User: Here is a 76-residue minibinder against TBCC domain-containing protein 1 from Pleocyemata. How does it sit?

Target: MYICELVDGLTAHMGDDTAPCDLKIRRCSKSNIYILQPIRNAVIHKCHDTRIVLGPVSGRIRLSECRNTTLVCAARSVVIADCRGLIVHTLTPQRPILVGGRTQGVTLAPLNIHYPRLKHHMAKAQLQSHINMWNRPLHLECGRIREVRFQLPS

Starting binder: MRRRLLENGLGVSERERRRLAREAERLERRYARERGERLLEPIAIRENGELYFVFIFRRPDGSKRAIVERAAASAR

Predicted complex (target, then binder):
């Protein structure tokens, strides 16, 4: 699935029994994107001022060169590269990876969404972790990332 | 609310789930007459200590609309 150059828009998809697919979201701005289905791997690149709400990612989700953007997504692996003003609400069994010297103003938080099929989609993505590493980021290629913030759900 | 639910995402009580279902039906009937069909299951999102319900519809012209309603705490 490929979503490209959506500007000031709303897109929404719900999968019943769709096989997990790869997802690419590129150069979207001022948009709301809802893709509530099992996903295999996801790439979010050069998005700004955008809200992105995904179903569970069985593999890796990578955000790169995003600004002022919110992601809501359970994923096995989360990678954030060269992003500014990013908010990520996640459930992930692996430490989020923050990389790139331009990464700053990243807020990490636990997953904050419910929909009736969420548990079913997490099972299809093989994400039934009792461990959420959302607050344990791993920092690569920087001495200290100064603007990582943690937001509790309550 | 149990710690596991907080650490694994938003927990929604059975009462809240039934309320979500009722609001979805009400909006769906209103929207179907004039605006279109619901595209997604109703979504609950917790932000800044508040619970919001999100509904997404497709209008007859193919455009999409999000309706966001705050879930008031009726038992306060």
């Amino acid at each position: 699935m490929y979503i490209c150059e959506l500007v000031d828009g709303l897109t929404a998809h719900m999968g019943d029994d769709t096989a997990p697919c790869d997802l690419k979201i590129r150069r979207c701005s001022k948009s709301n994107i809802y893709i509530l289905q099992p996903i295999r791997n996801a790439v979010i690149h050069k998005c700004h001022d955008t809200r992105i709400v995904l179903g569970p990612v069985s593999g890796r989700i990578r955000l790169s060169e995003c600004r002022n953007t919110t992601l809501v997504c359970a994923a096995r692996s989360v990678v954030i590269a060269d992003c500014r003003g990013l908010i990520v609400h996640t459930l992930t069994p692996q430490r989020p990876i923050l990389v790139g010297g331009r990464t700053q103003g990243v807020t990490l938080a636990p997953l904050n969404i419910h929909y009736p099929r969420l548990k079913h989609h997490m099972a299809k993505a093989q994400l039934q972790s009792h461990i959420n590493m959302w607050n344990r980021p791993l920092h690569l290629e920087c001495g200290r990332i100064r603007e990582v913030r943690f937001q509790l759900p309550s | 609310m149990r710690r596991r639910l907080l650490e694994n995402g938003l927990g929604v009580s059975e009462r809240e789930r039934r309320r979500l279902a009722r609001e979805a039906e009400r909006l769906e009937r209103r929207y179907a007459r004039e605006r279109g069909e619901r595209l997604l299951e109703p979504i609950a999102i917790r932000e800044n200590g508040e619970l919001y319900f999100v509904f997404i519809f497709r209008r007859p012209d193919g455009s999409k609309r999000a309706i966001v309603e705050r879930a008031a705490a009726s038992a306060r």

Expert: All structures and binding verdicts here come from computation, not experiment. The binder's first strand runs along a target loop, with A44 and R46 making backbone hydrogen bonds to target H114 and N112. Binder L40, I43 and I56 share a largely hydrophobic patch comprising target L10, A12, M14, Y34 and L36. Binder E41 and E47 form salt bridges with target R117 and R51, respectively.

User: What do the substitutions E41N and A66Q do?

Expert: The mutant ranks better and becomes the incumbent. N41 gives up the salt bridge and lies against target M14 and L36. On the third strand, Q66 keeps alanine's contact with target L10 and is long enough to hydrogen-bond to target Y34. Either substitution could be responsible.

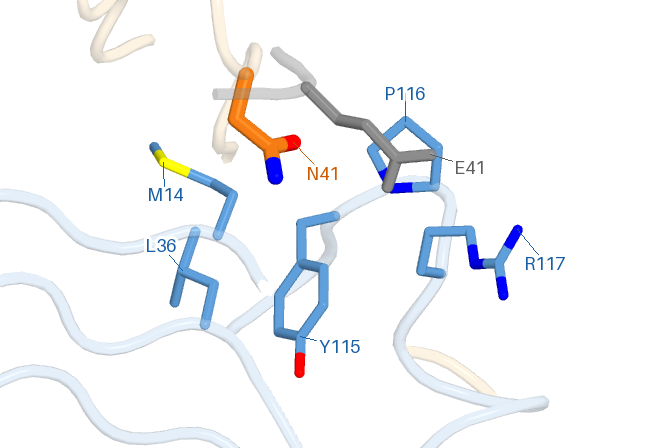
E41N beside target M14, L36 and R117, with the old side chain gray, the new one orange and target residues blue. Dashes in these pictures mark polar contacts in a single prediction; the text counts only contacts that most of the models share.

User: And A44S, E47A and Q66N on top of that?

Expert: This ranks far worse, with no reliable pose to inspect. Alanine cannot keep the salt bridge to target R51, and the shorter asparagine may fall short of target Y34.

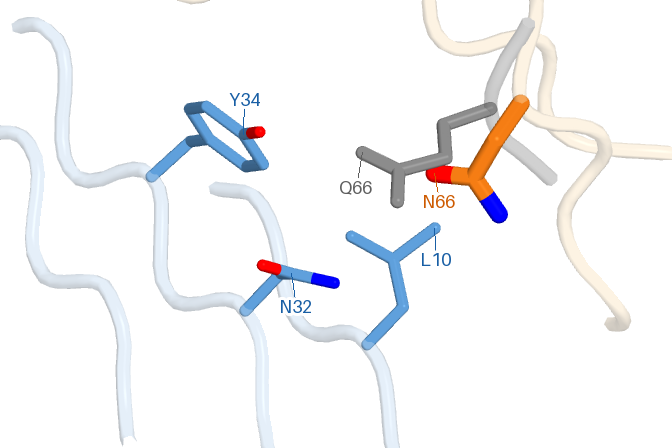
Q66N near target L10, N32 and Y34, with the mutant laid onto the incumbent's pose.

User: What about L40M with R46Y?

Expert: Predicted binding is far worse. M40 still touches target M14, while Y46 keeps the backbone bonds to target N112 and adds target P153. These contacts do not explain the drop.

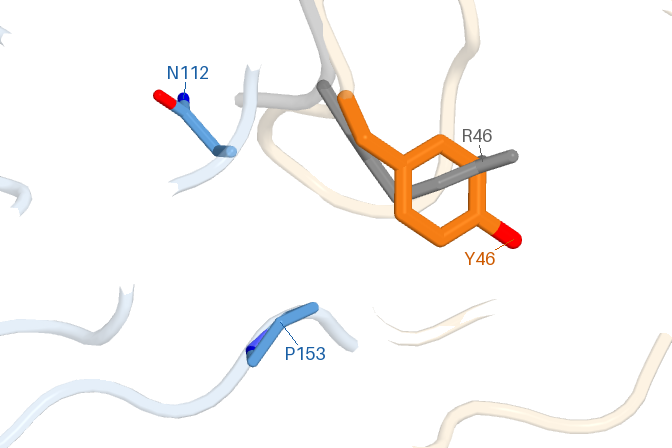
R46Y with target N112 and P153.

User: How do N8D and I45Q fare?

Expert: They rank worse. D8, in a previously unengaged loop position, grazes target S129. On the first strand, I45 rested against target I113, whereas Q45 only brushes it and its neighbors, so losing hydrophobic packing is a plausible cost.

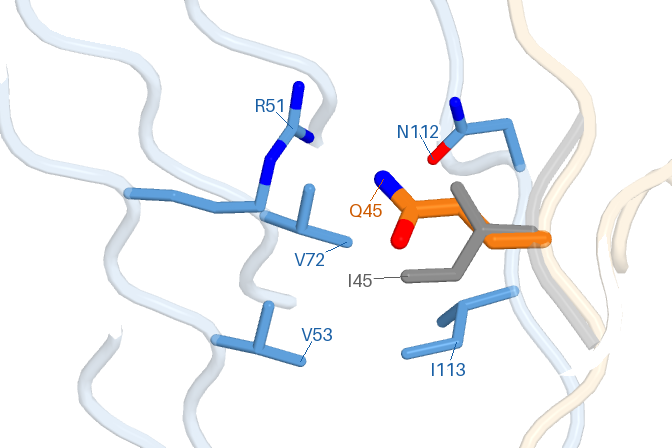
I45Q among target R51, V53, V72, N112 and I113.

User: Suppose we make N8K, V12S, A44Y and R46L.

Expert: The mutant is predicted to bind far worse. The pose shifts, S12 loses valine's contact with target H114, and K8 finds no steady partner. Y44 and L46 keep the backbone bonds and touch target H114 and P153, so strand pairing alone seems insufficient.

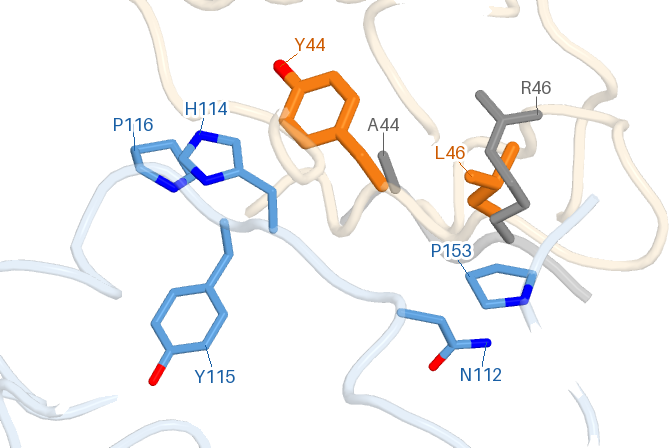
A44Y and R46L beside target N112, H114 and P153.

User: What happens with L10Q, V12P, I43Y and I56M?

Expert: They rank far worse, and no dependable pose emerges. I43 sat against target Y34, L36 and I113, and I56 against target A12, M14 and Y34. Reshaping both may spoil that fit, though the loop substitutions could also matter.

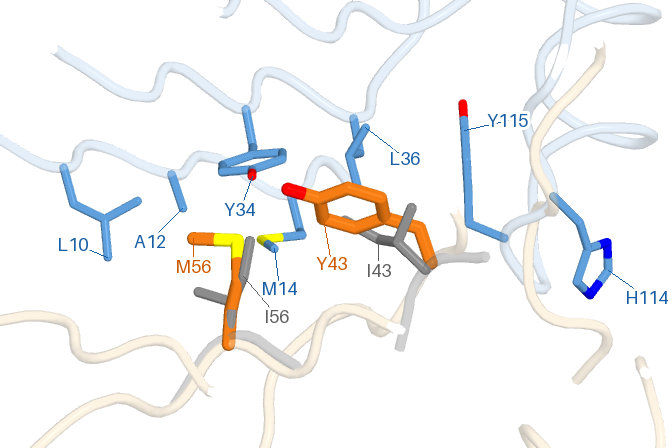
I43Y and I56M near target M14, Y34 and L36, overlaid on the incumbent's pose.

User: And N8D with the reversions N41E and Q66A?

Expert: That combination ranks far worse. D8 just grazes target I113. E41 recovers its salt bridge to target R117, but A66 cannot hydrogen-bond to target Y34. This supports the N41 and Q66 pair without separating them.

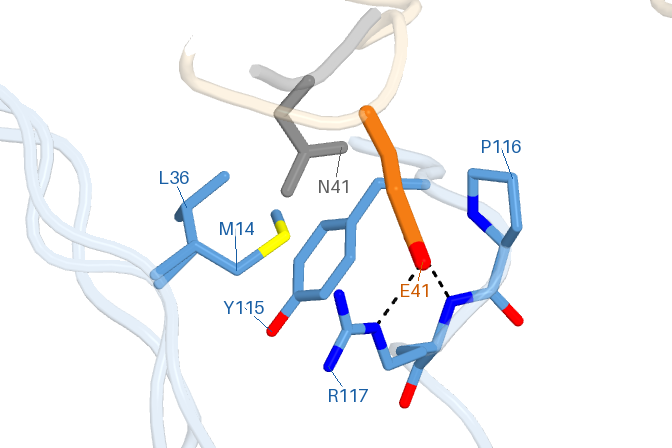
N41E with target M14, P116 and R117.

User: What comes of I45Y, E47W and N48L?

Expert: Much worse predicted binding. Y45 still meets target I113, but W47 trades the salt bridge for contact with target T70 and I87, and L48 loses a hydrogen bond to target Q151. This edge may prefer polar partners to bulk.

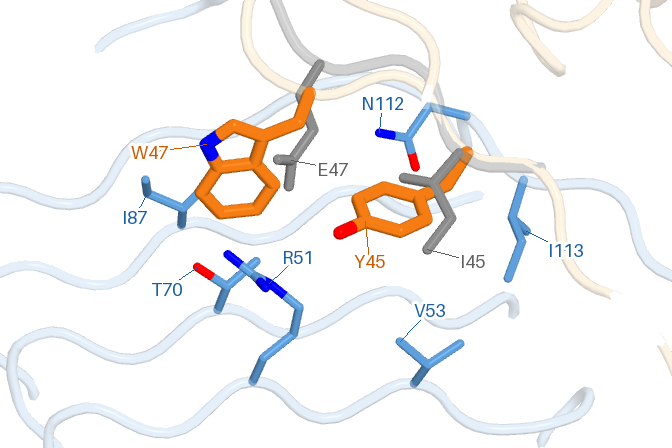
E47W and I45Y near target R51, T70, I87 and I113.

User: How about L10H, L20Y and N41I?

Expert: The ranking is about level, so the incumbent stays. H10 gains a backbone bond to target I113, Y20 on the helix reaches target H114, and I41 adds target A12 and H13. Binder L40 and I56 both lose target M14, perhaps offsetting those gains.

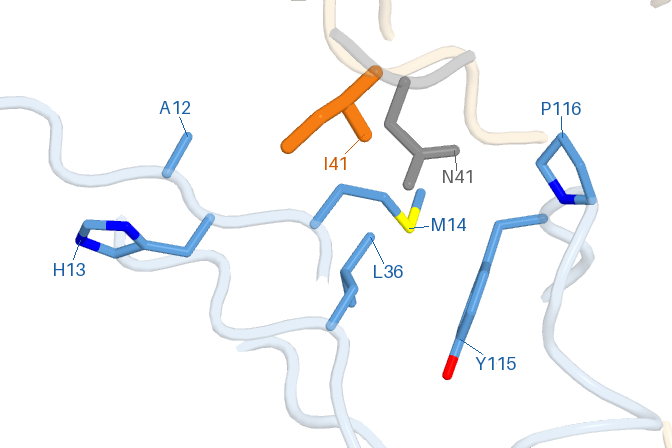
N41I against target A12, H13, M14 and L36.

User: What do G11F, P42S and K64V give?

Expert: A mutant that ranks better and takes over as incumbent. F11 touches target N112, where glycine had no steady contact, while S42 loosens proline's contact with target P116. On the third strand, V64 loses lysine's hydrogen bond to the target A12 backbone but sits against target L10 and A12. Valine suits strands and nonpolar surfaces, though its share of the gain is unknown.

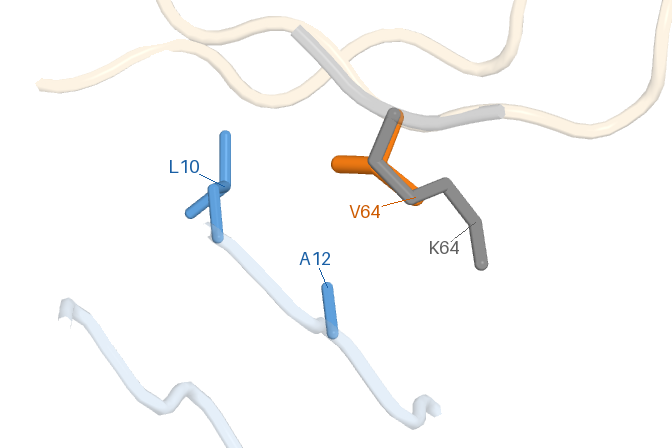
K64V beside target L10 and A12.

User: From there, L5T and L10Q?

Expert: Predicted binding is essentially unchanged, and neither is kept. The pose shifts and the two loop positions lose target P153 and L118, respectively, suggesting those contacts contribute little.

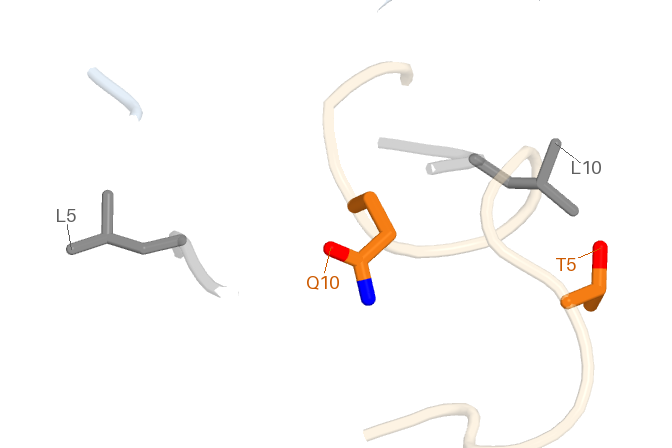
L10Q and L5T, with the old binder laid onto the new pose and no target residue close enough to draw.

User: And L40F with E47L?

Expert: This pair ranks worse. F40 spreads onto target A12 and H13, but binder N41 and I56 lose target M14. L47 forfeits the salt bridge to target R51. Crowding or the lost charge could explain it.

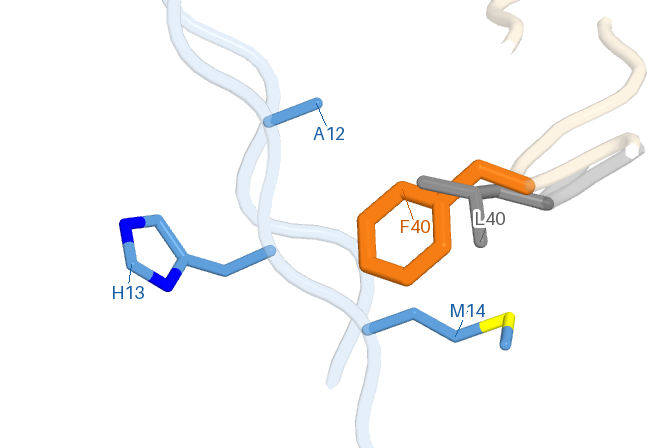
L40F against target A12, H13 and M14.

User: What about L5F, L6D, N8D and R46D?

Expert: The mutant is predicted to bind better and is the new incumbent. Position 5 leaves target P153, setting its ring against target P110, L111 and N112. D8 adds a hydrogen bond to target S129, D6 has no steady partner, and D46 keeps the backbone pairing. Binder E7 also reaches target H130, and binder L10 bonds to the target L111 backbone. The loop appears better seated, but no substitution is isolated, and N8D also occurs in losing mutants.

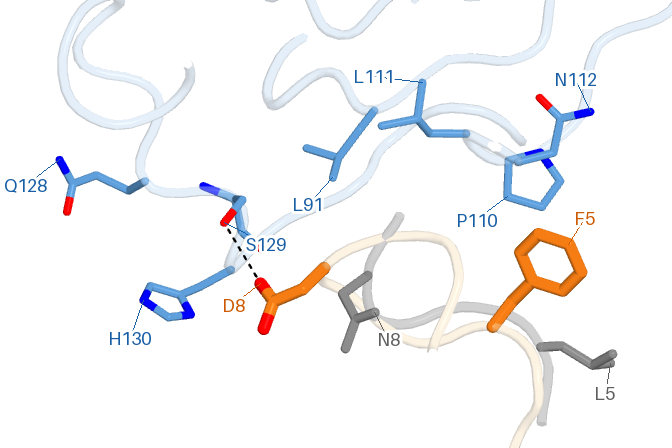
N8D and L5F near target P110, L111, N112 and S129.

User: How do E7G and L20F do?

Expert: They rank worse. F20 leans more closely on target H114, but G7 loses target H130. Binder F5 also leaves target P110 and N112, and binder L10 loses its backbone bond. Glycine's flexibility may unsettle the loop.

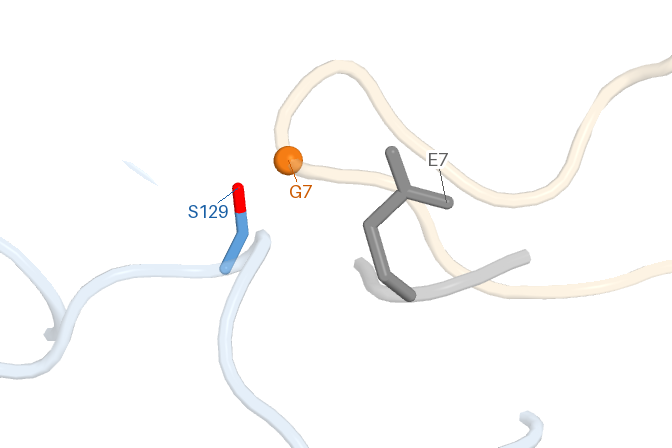
E7G near target S129, with the old binder laid onto the new pose.

User: Consider L10V, N41D, I43S and D46A.

Expert: These rank far worse, and the placement is uncertain. Serine removes the hydrophobic bulk lying on target Y34, L36 and I113, while D41 would put a charge beside target M14 and L36. Either could hurt.

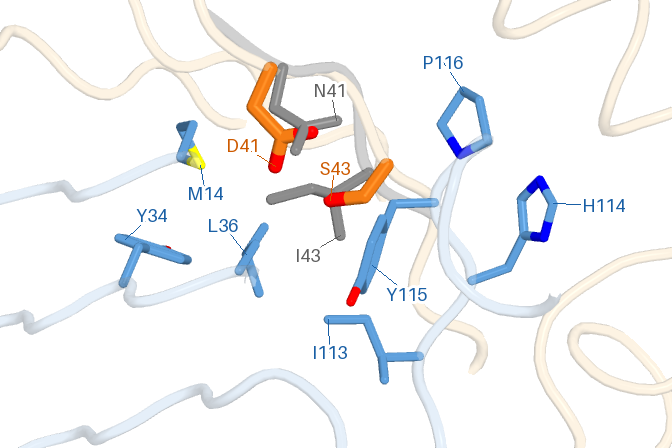
I43S and N41D near target M14, Y34, L36 and I113, overlaid on the incumbent's pose.

User: What of L40I and I56K?

Expert: The prediction is far worse binding, without a trustworthy pose. I40 is a conservative swap beside target M14. K56 would bring a charge against target M14 and Y34, making it the likelier cause.

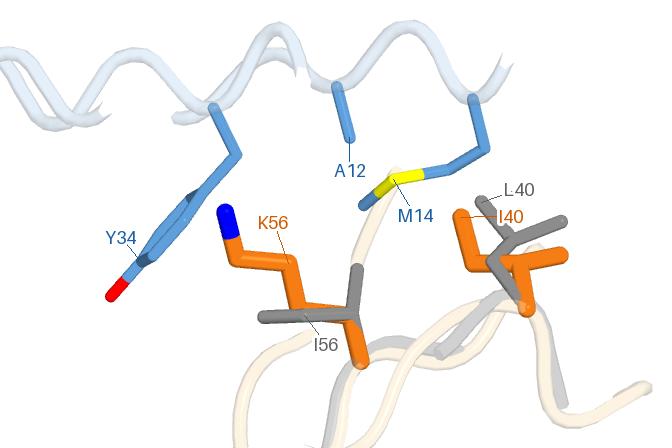
I56K and L40I near target A12, M14 and Y34, overlaid on the incumbent's pose.

User: And E7G with R65A?

Expert: That mutant ranks far worse. Position 65 only skims target L10 with either side chain. Binder G9 gains backbone bonds to target N112 and I113, but the loop loses the same contacts as in the other E7G mutant, which points toward the glycine substitution.

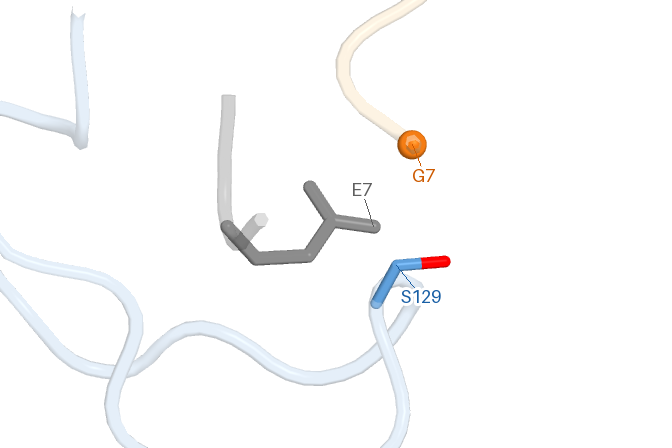
E7G beside target S129, with the old binder superposed on the new pose.

User: Which design comes out best, and what does this target want?

Expert: The best carries L5F, L6D, N8D, G11F, E41N, P42S, R46D, K64V and A66Q. It ranks far better than the start, with a confidently predicted interface.

Final binder: MRRRFDEDGLFVSERERRRLAREAERLERRYARERGERLLNSIAIDENGELYFVFIFRRPDGSVRQIVERAAASAR

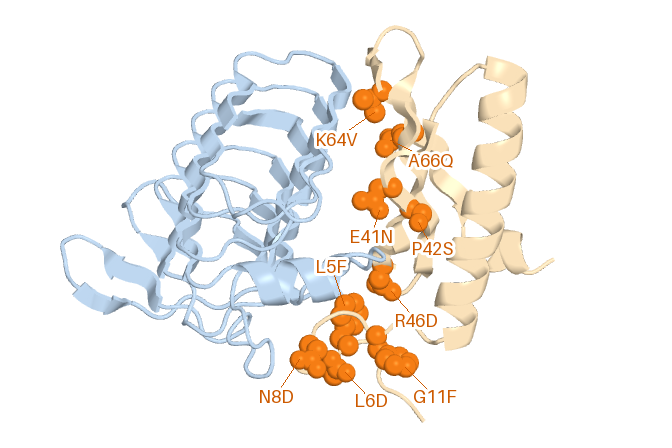
The final complex, with the target pale blue, the binder pale orange and side chains that differ from the start as orange spheres.

The predictions favor a strand paired through binder positions 44 and 46 with target H114 and N112. Beside it, they favor aliphatic side chains at binder 40, 43, 45, 56 and 64, covering target L10, A12, M14, Y34, L36 and the stretch around I113. The favored polar partners are Q66 for target Y34 and E47 for target R51, with neutral N41 beside target M14. In the binder's loop, they favor an aromatic F5 at target P110, E7 at target H130 and D8 at target S129.

They argue against polar or charged replacements at binder 43, 45 and 56, glycine at 7, loss of the acid at 47, and aromatics at 44 to 47. Every mutant combines substitutions, so these preferences remain inferences.